The binder covers a mostly helical surface of adenylate kinase from Crateriforma conspicua, where a nonpolar strip is flanked by charged side chains and adjoins an acidic loop. The binder is a nanobody, and both chains are numbered sequentially, without an antibody numbering scheme. All structures and binding effects described here come from computation, not from experiment.

Target sequence: MNASNRRGVDHNDAPVFRIVFIGPPGAGKGTQCRRLSERLSIPHLSTGEMLRATKDGSEVGALVASHIDGGRLAPDDLVMKILTRRLEKADCSSGYLLDGFPRNVQQARLMDDYLSSQDEQLTHVISLCVPQEILIERLARRAETEDRDDDTDETIRVRLEIFESQTRPVLDYYRQSGILTDVDGTGTMDEVSQRLLACVV

Starting nanobody: EVQLVESGGGLVQTGDSLRLSCAASGSIASDTVMAWFRQAPGKQRELVARVSWDGITKYADFAKVRFTISRDTAKQTVYLQMSSLRPEDTAVYYCAVITVDRDYWGQGTQVTVSS

Backbone model:
Amino acid sequence: MNASNRRGVDHNDAPVFRIVFIGPPGAGKGTQCRRLSERLSIPHLSTGEMLRATKDGSEVGALVASHIDGGRLAPDDLVMKILTRRLEKADCSSGYLLDGFPRNVQQARLMDDYLSSQDEQLTHVISLCVPQEILIERLARRAETEDRDDDTDETIRVRLEIFESQTRPVLDYYRQSGILTDVDGTGTMDEVSQRLLACVV
Amino acid sequence: EVQLVESGGGLVQTGDSLRLSCAASGSIASDTVMAWFRQAPGKQRELVARVSWDGITKYADFAKVRFTISRDTAKQTVYLQMSSLRPEDTAVYYCAVITVDRDYWGQGTQVTVSS
């Protein structure tokens, strides 16, 4: 028996992975989400990509286009509608890895309520932890190599402050419910991938 | 995509006041910071002031007494009230919107303070 899968086993005893992945800019979150989702054979779901992809002719797509084109934020209910529509697809039956959601405590509660209504729950919430100075160094190096002149040291620090301010209440929410695991995001990409895999398997 | 349009720059005399405006178009997330930067000839771009979505402001040391940043969230507009202007305040002033993912910059507006 794979002891790392004792969480999230559904009715038919197949392992299920319902993962929320949280990490600051510069932590390597996108790469690590892709690697983990591939190892677990579950979709990597980015809410930003889902919002952009939902600009189609459907009723939900029209609502998203109206909010985005009008320069307004997508309300939490609209984000939940888009997300739950995506989660109902067959490729999510063995689980999924959420990237960029929830972004606030209201969204976290709505997700828990939705899952509870389906007699389900998140199996893991992972916070990728990297010291701020390492994040600043990585983001500054990325700006130079990607020829991005819009990332100054000052704006990078502001972006990290925004992340901390918006994310801390979400982490507290999950920590209080006992489902949060903090993972050291320092070291090589392979070392971090191994730590992440060990958290869920 | 966010686009930023600055206005209110110009030529003024030492001691004068100016109010800069910057309007943002497009989608702005609730977790944004709006800011003013400036760049004098031959110098690096530097922060003047910033204001978070919840209204917390921060200023560079040179701006703390003489400049005031404010934000109208409904209009997606940030203002910089500059008073007691000095020749050393001469610069191109840039509006910025800073998000977790990236920065957006305006084209800049020239402020020139003559003696």
């Amino acid at each position: 028996m794979n002891a790392s899968n004792r969480r999230g086993v559904d009715h038919n005893d197949a392992p299920v992975f319902r993962i929320v992945f949280i990490g600051p800019p510069g932590a390597g979150k996108g790469t690590q989400c892709r690697r983990l989702s591939e190892r677990l054979s579950i979709p990597h779901l980015s809410t930003g990509e889902m919002l952009r992809a939902t600009k189609d002719g459907s009723e939900v797509g029209a609502l998203v286009a109206s909010h985005i084109d009008g320069g307004r934020l997508a309300p939490d209910d609209l984000v939940m509608k888009i997300l739950t529509r995506r989660l109902e697809k067959a490729d999510c039956s063995s689980g999924y890895l959420l990237d960029g959601f929830p972004r606030n405590v209201q969204q976290a509660r709505l997700m828990d309520d939705y899952l509870s209504s389906q007699d389900e729950q998140l199996t893991h919430v992972i916070s990728l932890c990297v010291p701020q100075e390492i994040l600043i160094e990585r983001l500054a190096r990325r700006a130079e190599t990607e020829d991005r002149d819009d990332d100054t040291d000052e704006t990078i620090r502001v972006r990290l402050e925004i992340f901390e301010s918006q994310t801390r209440p979400v982490l507290d929410y999950y920590r209080q419910s006992g489902i949060l695991t903090d993972v050291d995001g320092t070291g090589t990409m392979d070392e971090v991938s191994q730590r992440l895999l060990a958290c869920v398997v | 995509e966010v686009q930023l349009v600055e206005s209110g720059g110009g030529l003024v005399q030492t001691g004068d006041s100016l109010r800069l405006s910057c309007a943002a178009s497009g989608s702005i997330a609730s977790d944004t910071v709006m800011a003013w930067f400036r760049q004098a000839p031959g110098k690096q771009r530097e922060l003047v002031a910033r204001v978070s979505w919840d209204g917390i402001t921060k200023y560079a040391d040179f701006a703390k007494v003489r400049f005031t940043i404010s934000r109208d969230t409904a209009k997606q507009t940030v203002y910089l009230q500059m008073s007691s202007l000095r020749p050393e305040d001469t610069a191109v002033y840039y509006c910025a919107v800073i998000t977790v993912d990236r920065d957006y910059w305006g084209q800049g507006t020239q402020v020139t303070v003559s003696s």

The target's helical face runs from Glu154 to Thr167, and its acidic loop includes Asp149, Asp150 and Asp151. Each mutant is compared with the template, meaning the best design up to that point, which is initially the starting nanobody.

## A29E

Binder Ala29, in CDR1, only grazes target Leu73. With glutamate in its place, the mutant is comparable by the score, and the template is kept. Glu29 forms a salt bridge with target Arg103, while the one between binder Lys58 and target Glu161 disappears. The gain and the loss may cancel.

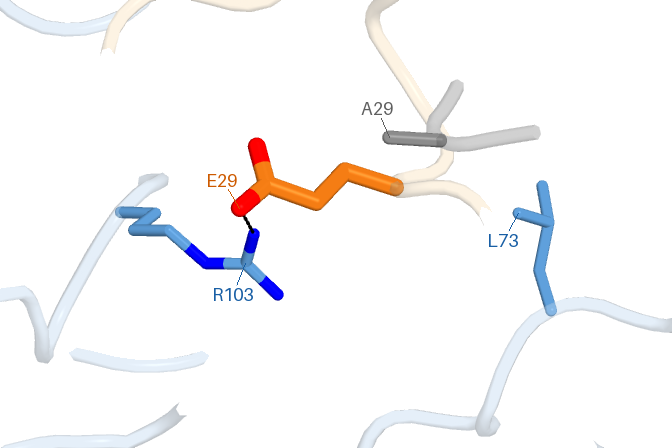
A29E near target Leu73 and Arg103, with the old side chain in gray, the new one in orange and target residues in blue. Dashes in these pictures mark polar contacts in a single prediction; the discussion ignores those that don't recur across predictions.

## R50T

Binder Arg50, in CDR2, lies against target Val158 and forms a salt bridge with Glu161. The threonine mutant underperforms in silico and is set aside. Thr50 hardly reaches Val158 and cannot pair with Glu161, which probably explains the decline. Elsewhere, binder Asp103 trades its hydrogen bond to target Thr155 for a salt bridge with Arg159.

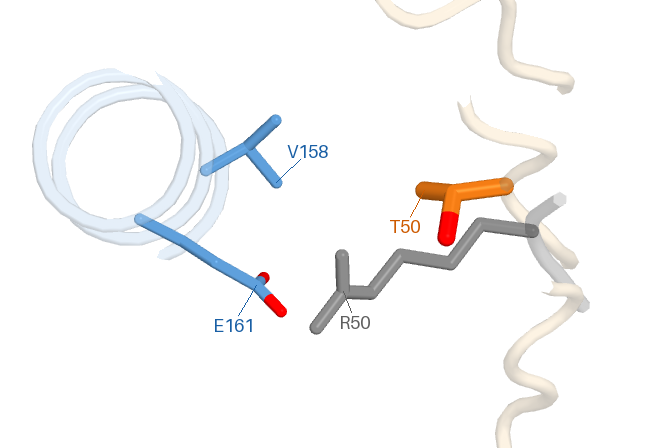
R50T beside target Val158 and Glu161.

## V33T

Binder Val33, in CDR1, rests on target Val158 and Ile162. Replacing it with threonine makes predicted binding far weaker, so valine stays. The mutant cannot be placed reliably on the target. Threonine resembles valine in shape but has a hydroxyl in place of a methyl, and burying that polar group against nonpolar side chains is likely to be costly.

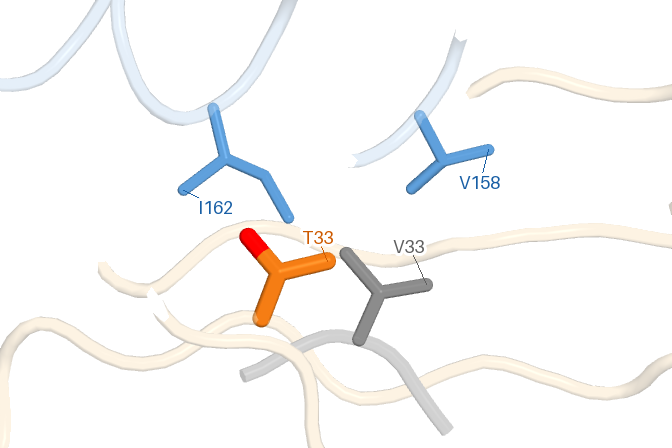
V33T with target Val158 and Ile162.

## D103G

Binder Asp103, in CDR3, touches and hydrogen-bonds to target Thr155, and sits close to the similarly charged Asp151. The glycine mutant outperforms the template in silico and takes its place. Gly103 makes only faint contact with target Asp150. Relief of repulsion from the acidic loop appears to be worth more than the lost hydrogen bond.

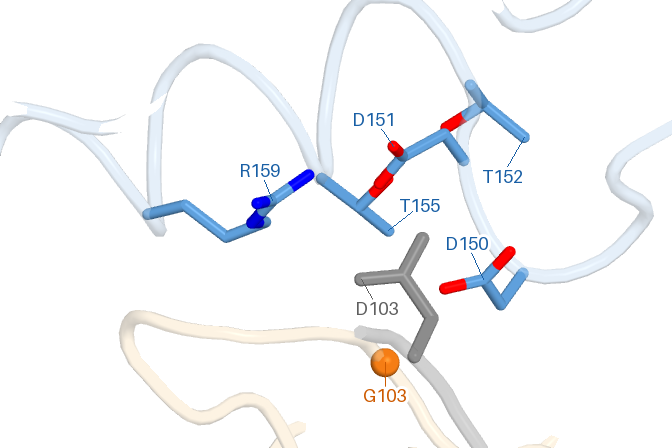
D103G among target Asp150, Asp151, Thr152, Thr155 and Arg159.

## R50V

Valine replaces binder Arg50, the partner of target Val158 and Glu161. The mutant is far inferior by the score, and arginine is retained. No dependable pose emerges. Like threonine, valine is short and uncharged, so both results suggest a need for arginine's reach and charge, although they do not explain the larger penalty here.

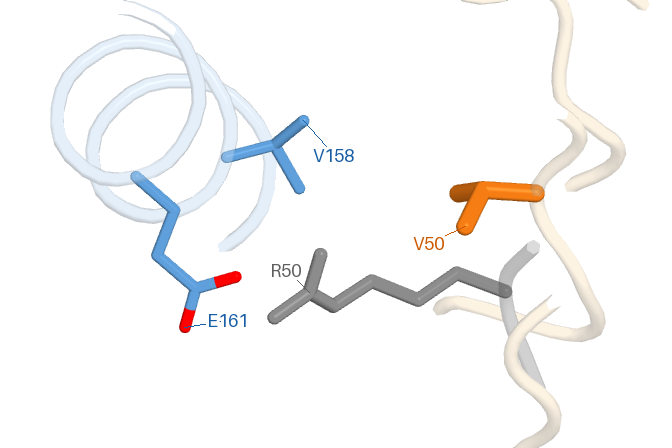
R50V next to target Val158 and Glu161.

## V100Q

In the current template, binder Val100 of CDR3 contacts target Pro25 and Phe163, and its backbone hydrogen-bonds to Arg159. Predicted binding is stronger with glutamine, and this mutant becomes the template, carrying D103G with it. Gln100 keeps the backbone bond and the Phe163 contact, leaves Pro25, and lies along target Arg103 and Ile162. Its longer side chain also hydrogen-bonds to Thr167, so the benefit plausibly comes from combining nonpolar contact with a satisfied polar tip.

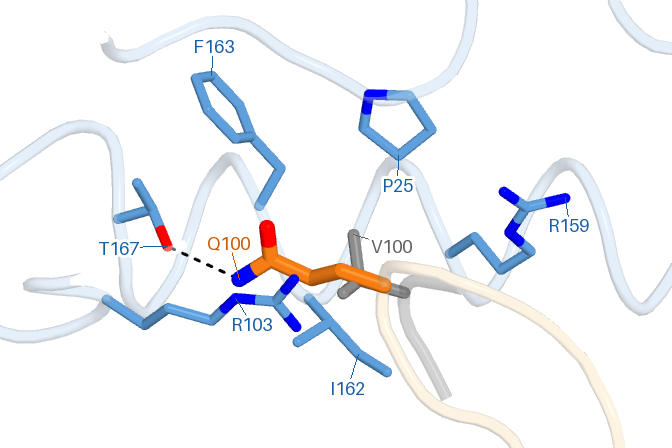
V100Q surrounded by target Pro25, Arg103, Arg159, Ile162, Phe163 and Thr167.

## D101N

Binder Asp101, in CDR3, has a salt bridge with target Arg103 and a backbone hydrogen bond to Arg159. The asparagine mutant underperforms by a wide margin in silico and is dropped. The backbone bond survives, but the salt bridge is gone, and binder Gln100 loses hold of target Arg103 and Thr167. New contacts from binder Asp31 to target Arg103 and from binder Ile98 to target Ile162 do not compensate. Since asparagine is about the size of aspartate, the missing charge is the likely cause.

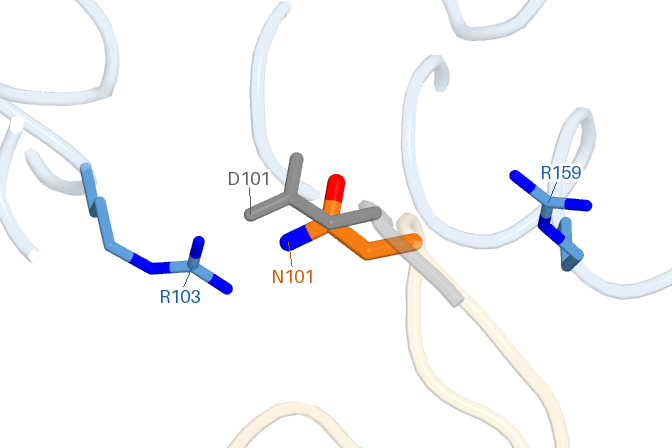
D101N with target Arg103 and Arg159.

## D101Q

Glutamine now replaces binder Asp101, which engages target Arg103 and Arg159. Predicted binding is weaker, leaving the template unchanged. Again the backbone bond persists while the salt bridge and Gln100's contacts with target Arg103 and Thr167 vanish. This recurring pattern suggests that the acidic side chain also helps position its neighbor. The contacts do not show why glutamine costs less than asparagine.

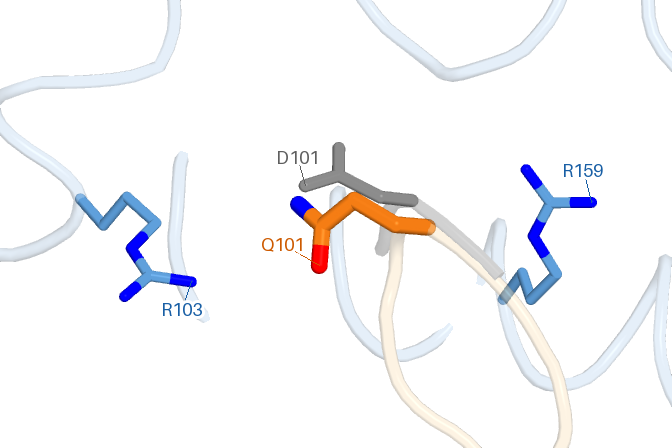
D101Q alongside target Arg103 and Arg159.

## D31T

Binder Asp31, in CDR1, leans on target Ile162 and Gln166. The threonine mutant performs about as well in silico and is not adopted. Thr31 retains Gln166, but neither it nor binder Gln100 now contacts Ile162. These contacts, and the charge at this position, seem to contribute little.

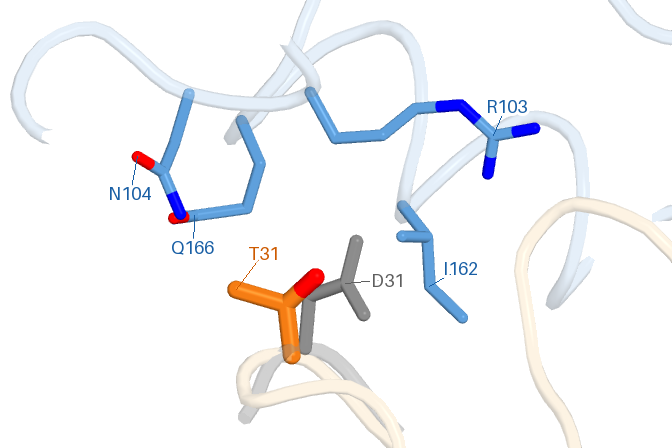
D31T near target Arg103, Asn104, Ile162 and Gln166.

## I98F

Binder Ile98, in CDR3, sits against target Thr155 and Val158. Phenylalanine makes the design far inferior by the score, so isoleucine remains. Phe98 touches the same residues, but binder Trp53 loses target Ile162, and binder Trp105 loses its hydrogen bond to the backbone of target Asp150. The ring may be too bulky for this site, displacing other parts of the interface.

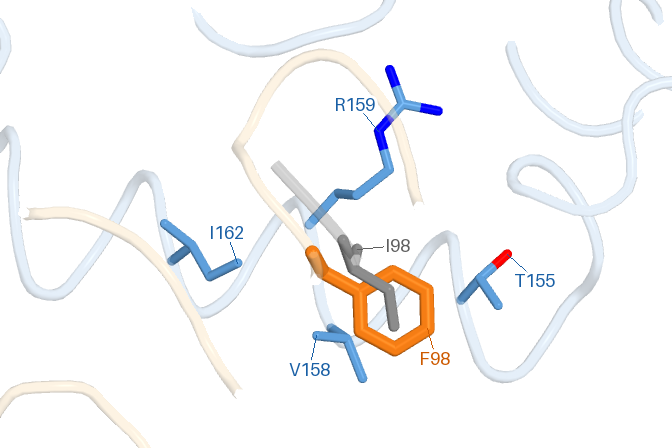
I98F facing target Thr155, Val158, Arg159 and Ile162.

## G103R

Binder Gly103, which merely brushes target Asp150, is changed to arginine. The mutant underperforms in silico and is not carried forward. The new arginine nevertheless forms a salt bridge with target Asp151, hydrogen-bonds to the Asp149 backbone, and contacts Asp149, Asp150 and Thr155. Binder Asp31 also pairs with target Arg103 and binder Ile98 reaches target Arg159, while binder Trp105 loses contact with Asp150. The contacts do not readily explain the result, though confining and desolvating a long, charged side chain may cost more than it returns.

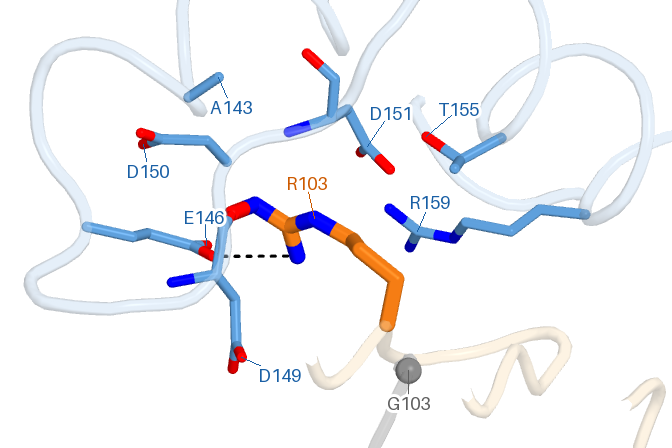
G103R with target Ala143, Glu146, Asp149, Asp150, Asp151, Thr155 and Arg159.

## S30P

Binder Ser30, in CDR1, has no persistent contact with the target. Proline leaves predicted binding essentially unchanged, and the template stands. Pro30 just skims target Asp76, consistent with a peripheral position that tolerates a stiffer backbone.

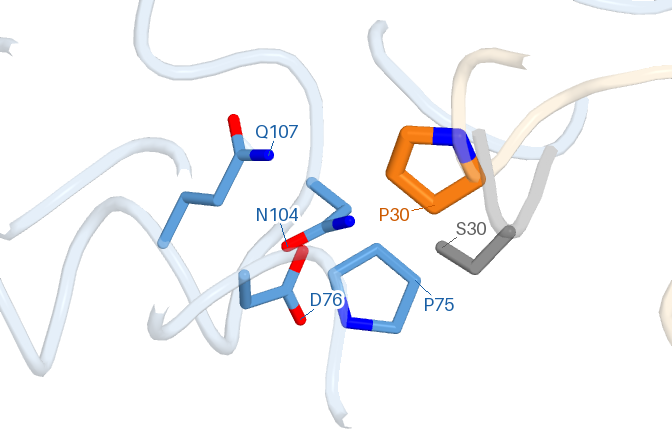
S30P near target Pro75, Asp76, Asn104 and Gln107.

## I98N

Asparagine replaces binder Ile98, removing a nonpolar neighbor of target Thr155 and Val158. Predicted binding is much weaker, and the replacement is discarded. The model finds no trustworthy arrangement of the complex. Together with the phenylalanine result, this suggests that the site needs both hydrophobicity and a suitable shape.

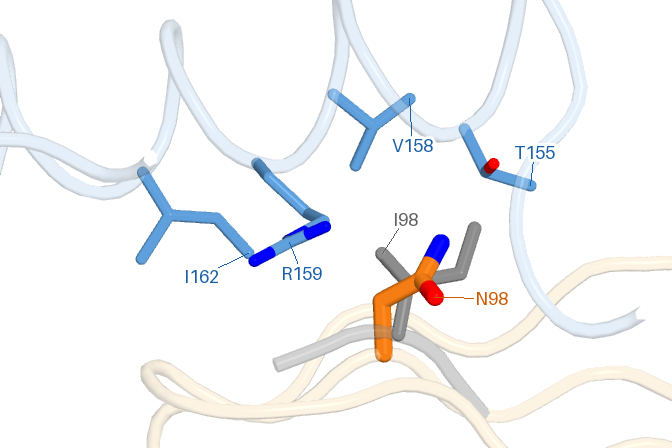
I98N superimposed on the template's pose, with target Thr155, Val158, Arg159 and Ile162.

## G103P

Proline replaces binder Gly103, whose only contact is a light one with target Asp150. The mutant is superior by the score and becomes the template. Pro103 nestles against target Asp150, Asp151 and Thr155. Its compact ring probably adds contact and stiffens CDR3 without aspartate's repulsion or arginine's length.

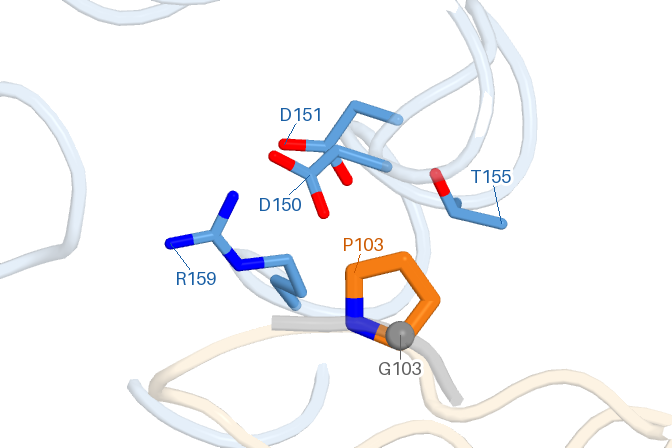
G103P beside target Asp150, Asp151, Thr155 and Arg159.

## S27D

Binder Ser27, in CDR1, makes no lasting contact with the target. The aspartate mutant is on a par with the template in silico, and serine is kept. Asp27 has only marginal contact with target Leu51 and Val64 and gains no salt bridge, which may be why the added charge matters little.

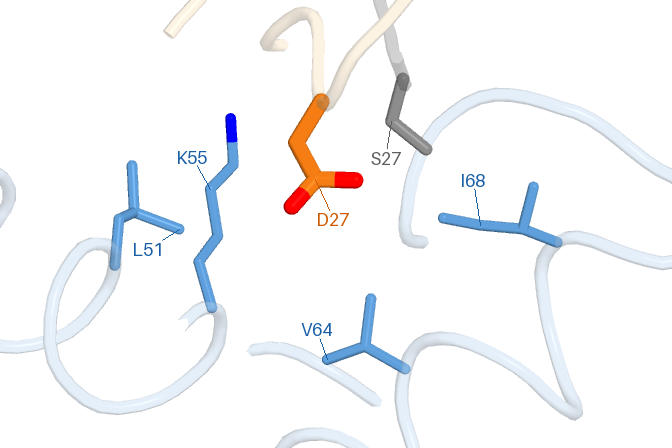
S27D near target Leu51, Lys55, Val64 and Ile68, with the template superimposed on the mutant's pose.

## The resulting design

The best design carries V100Q and D103P, the latter reached by way of glycine. It far outperforms the starting nanobody in silico, and its interface is predicted with confidence.

Final nanobody: EVQLVESGGGLVQTGDSLRLSCAASGSIASDTVMAWFRQAPGKQRELVARVSWDGITKYADFAKVRFTISRDTAKQTVYLQMSSLRPEDTAVYYCAVITQDRPYWGQGTQVTVSS

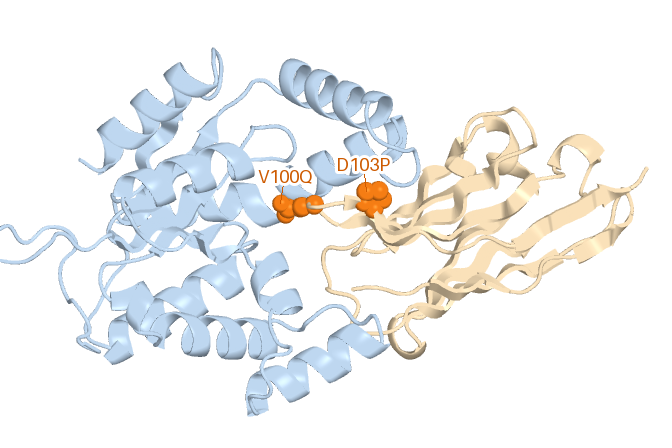
The whole final complex, with the target in pale blue, the binder in pale orange and side chains that differ from the start as orange spheres.

## What the predictions favor

Against the target's Thr155, Val158 and Ile162, the predictions favor branched aliphatic side chains, supplied by binder Val33 and Ile98. Polar replacements at either position, or a phenylalanine ring at 98, carry large predicted penalties. Binder Phe37, Leu47, Trp53 and Trp105 extend the modelled interface, but their individual contributions are untested.

Around this core, the predictions favor matched charges and hydrogen bonds. Binder Arg50 pairs with target Glu154 and Glu161, binder Asp101 with target Arg103, and binder Gln100 with target Thr167. Binder Arg102, also untested, pairs with target Asp150. CDR1 positions 27, 29, 30 and 31 are indifferent to the replacements tried.

Beside the acidic loop, compact and uncharged proline fares best at binder position 103. The predictions argue against aspartate or arginine there, against short neutral side chains at 50, and against removing the negative charge at 101.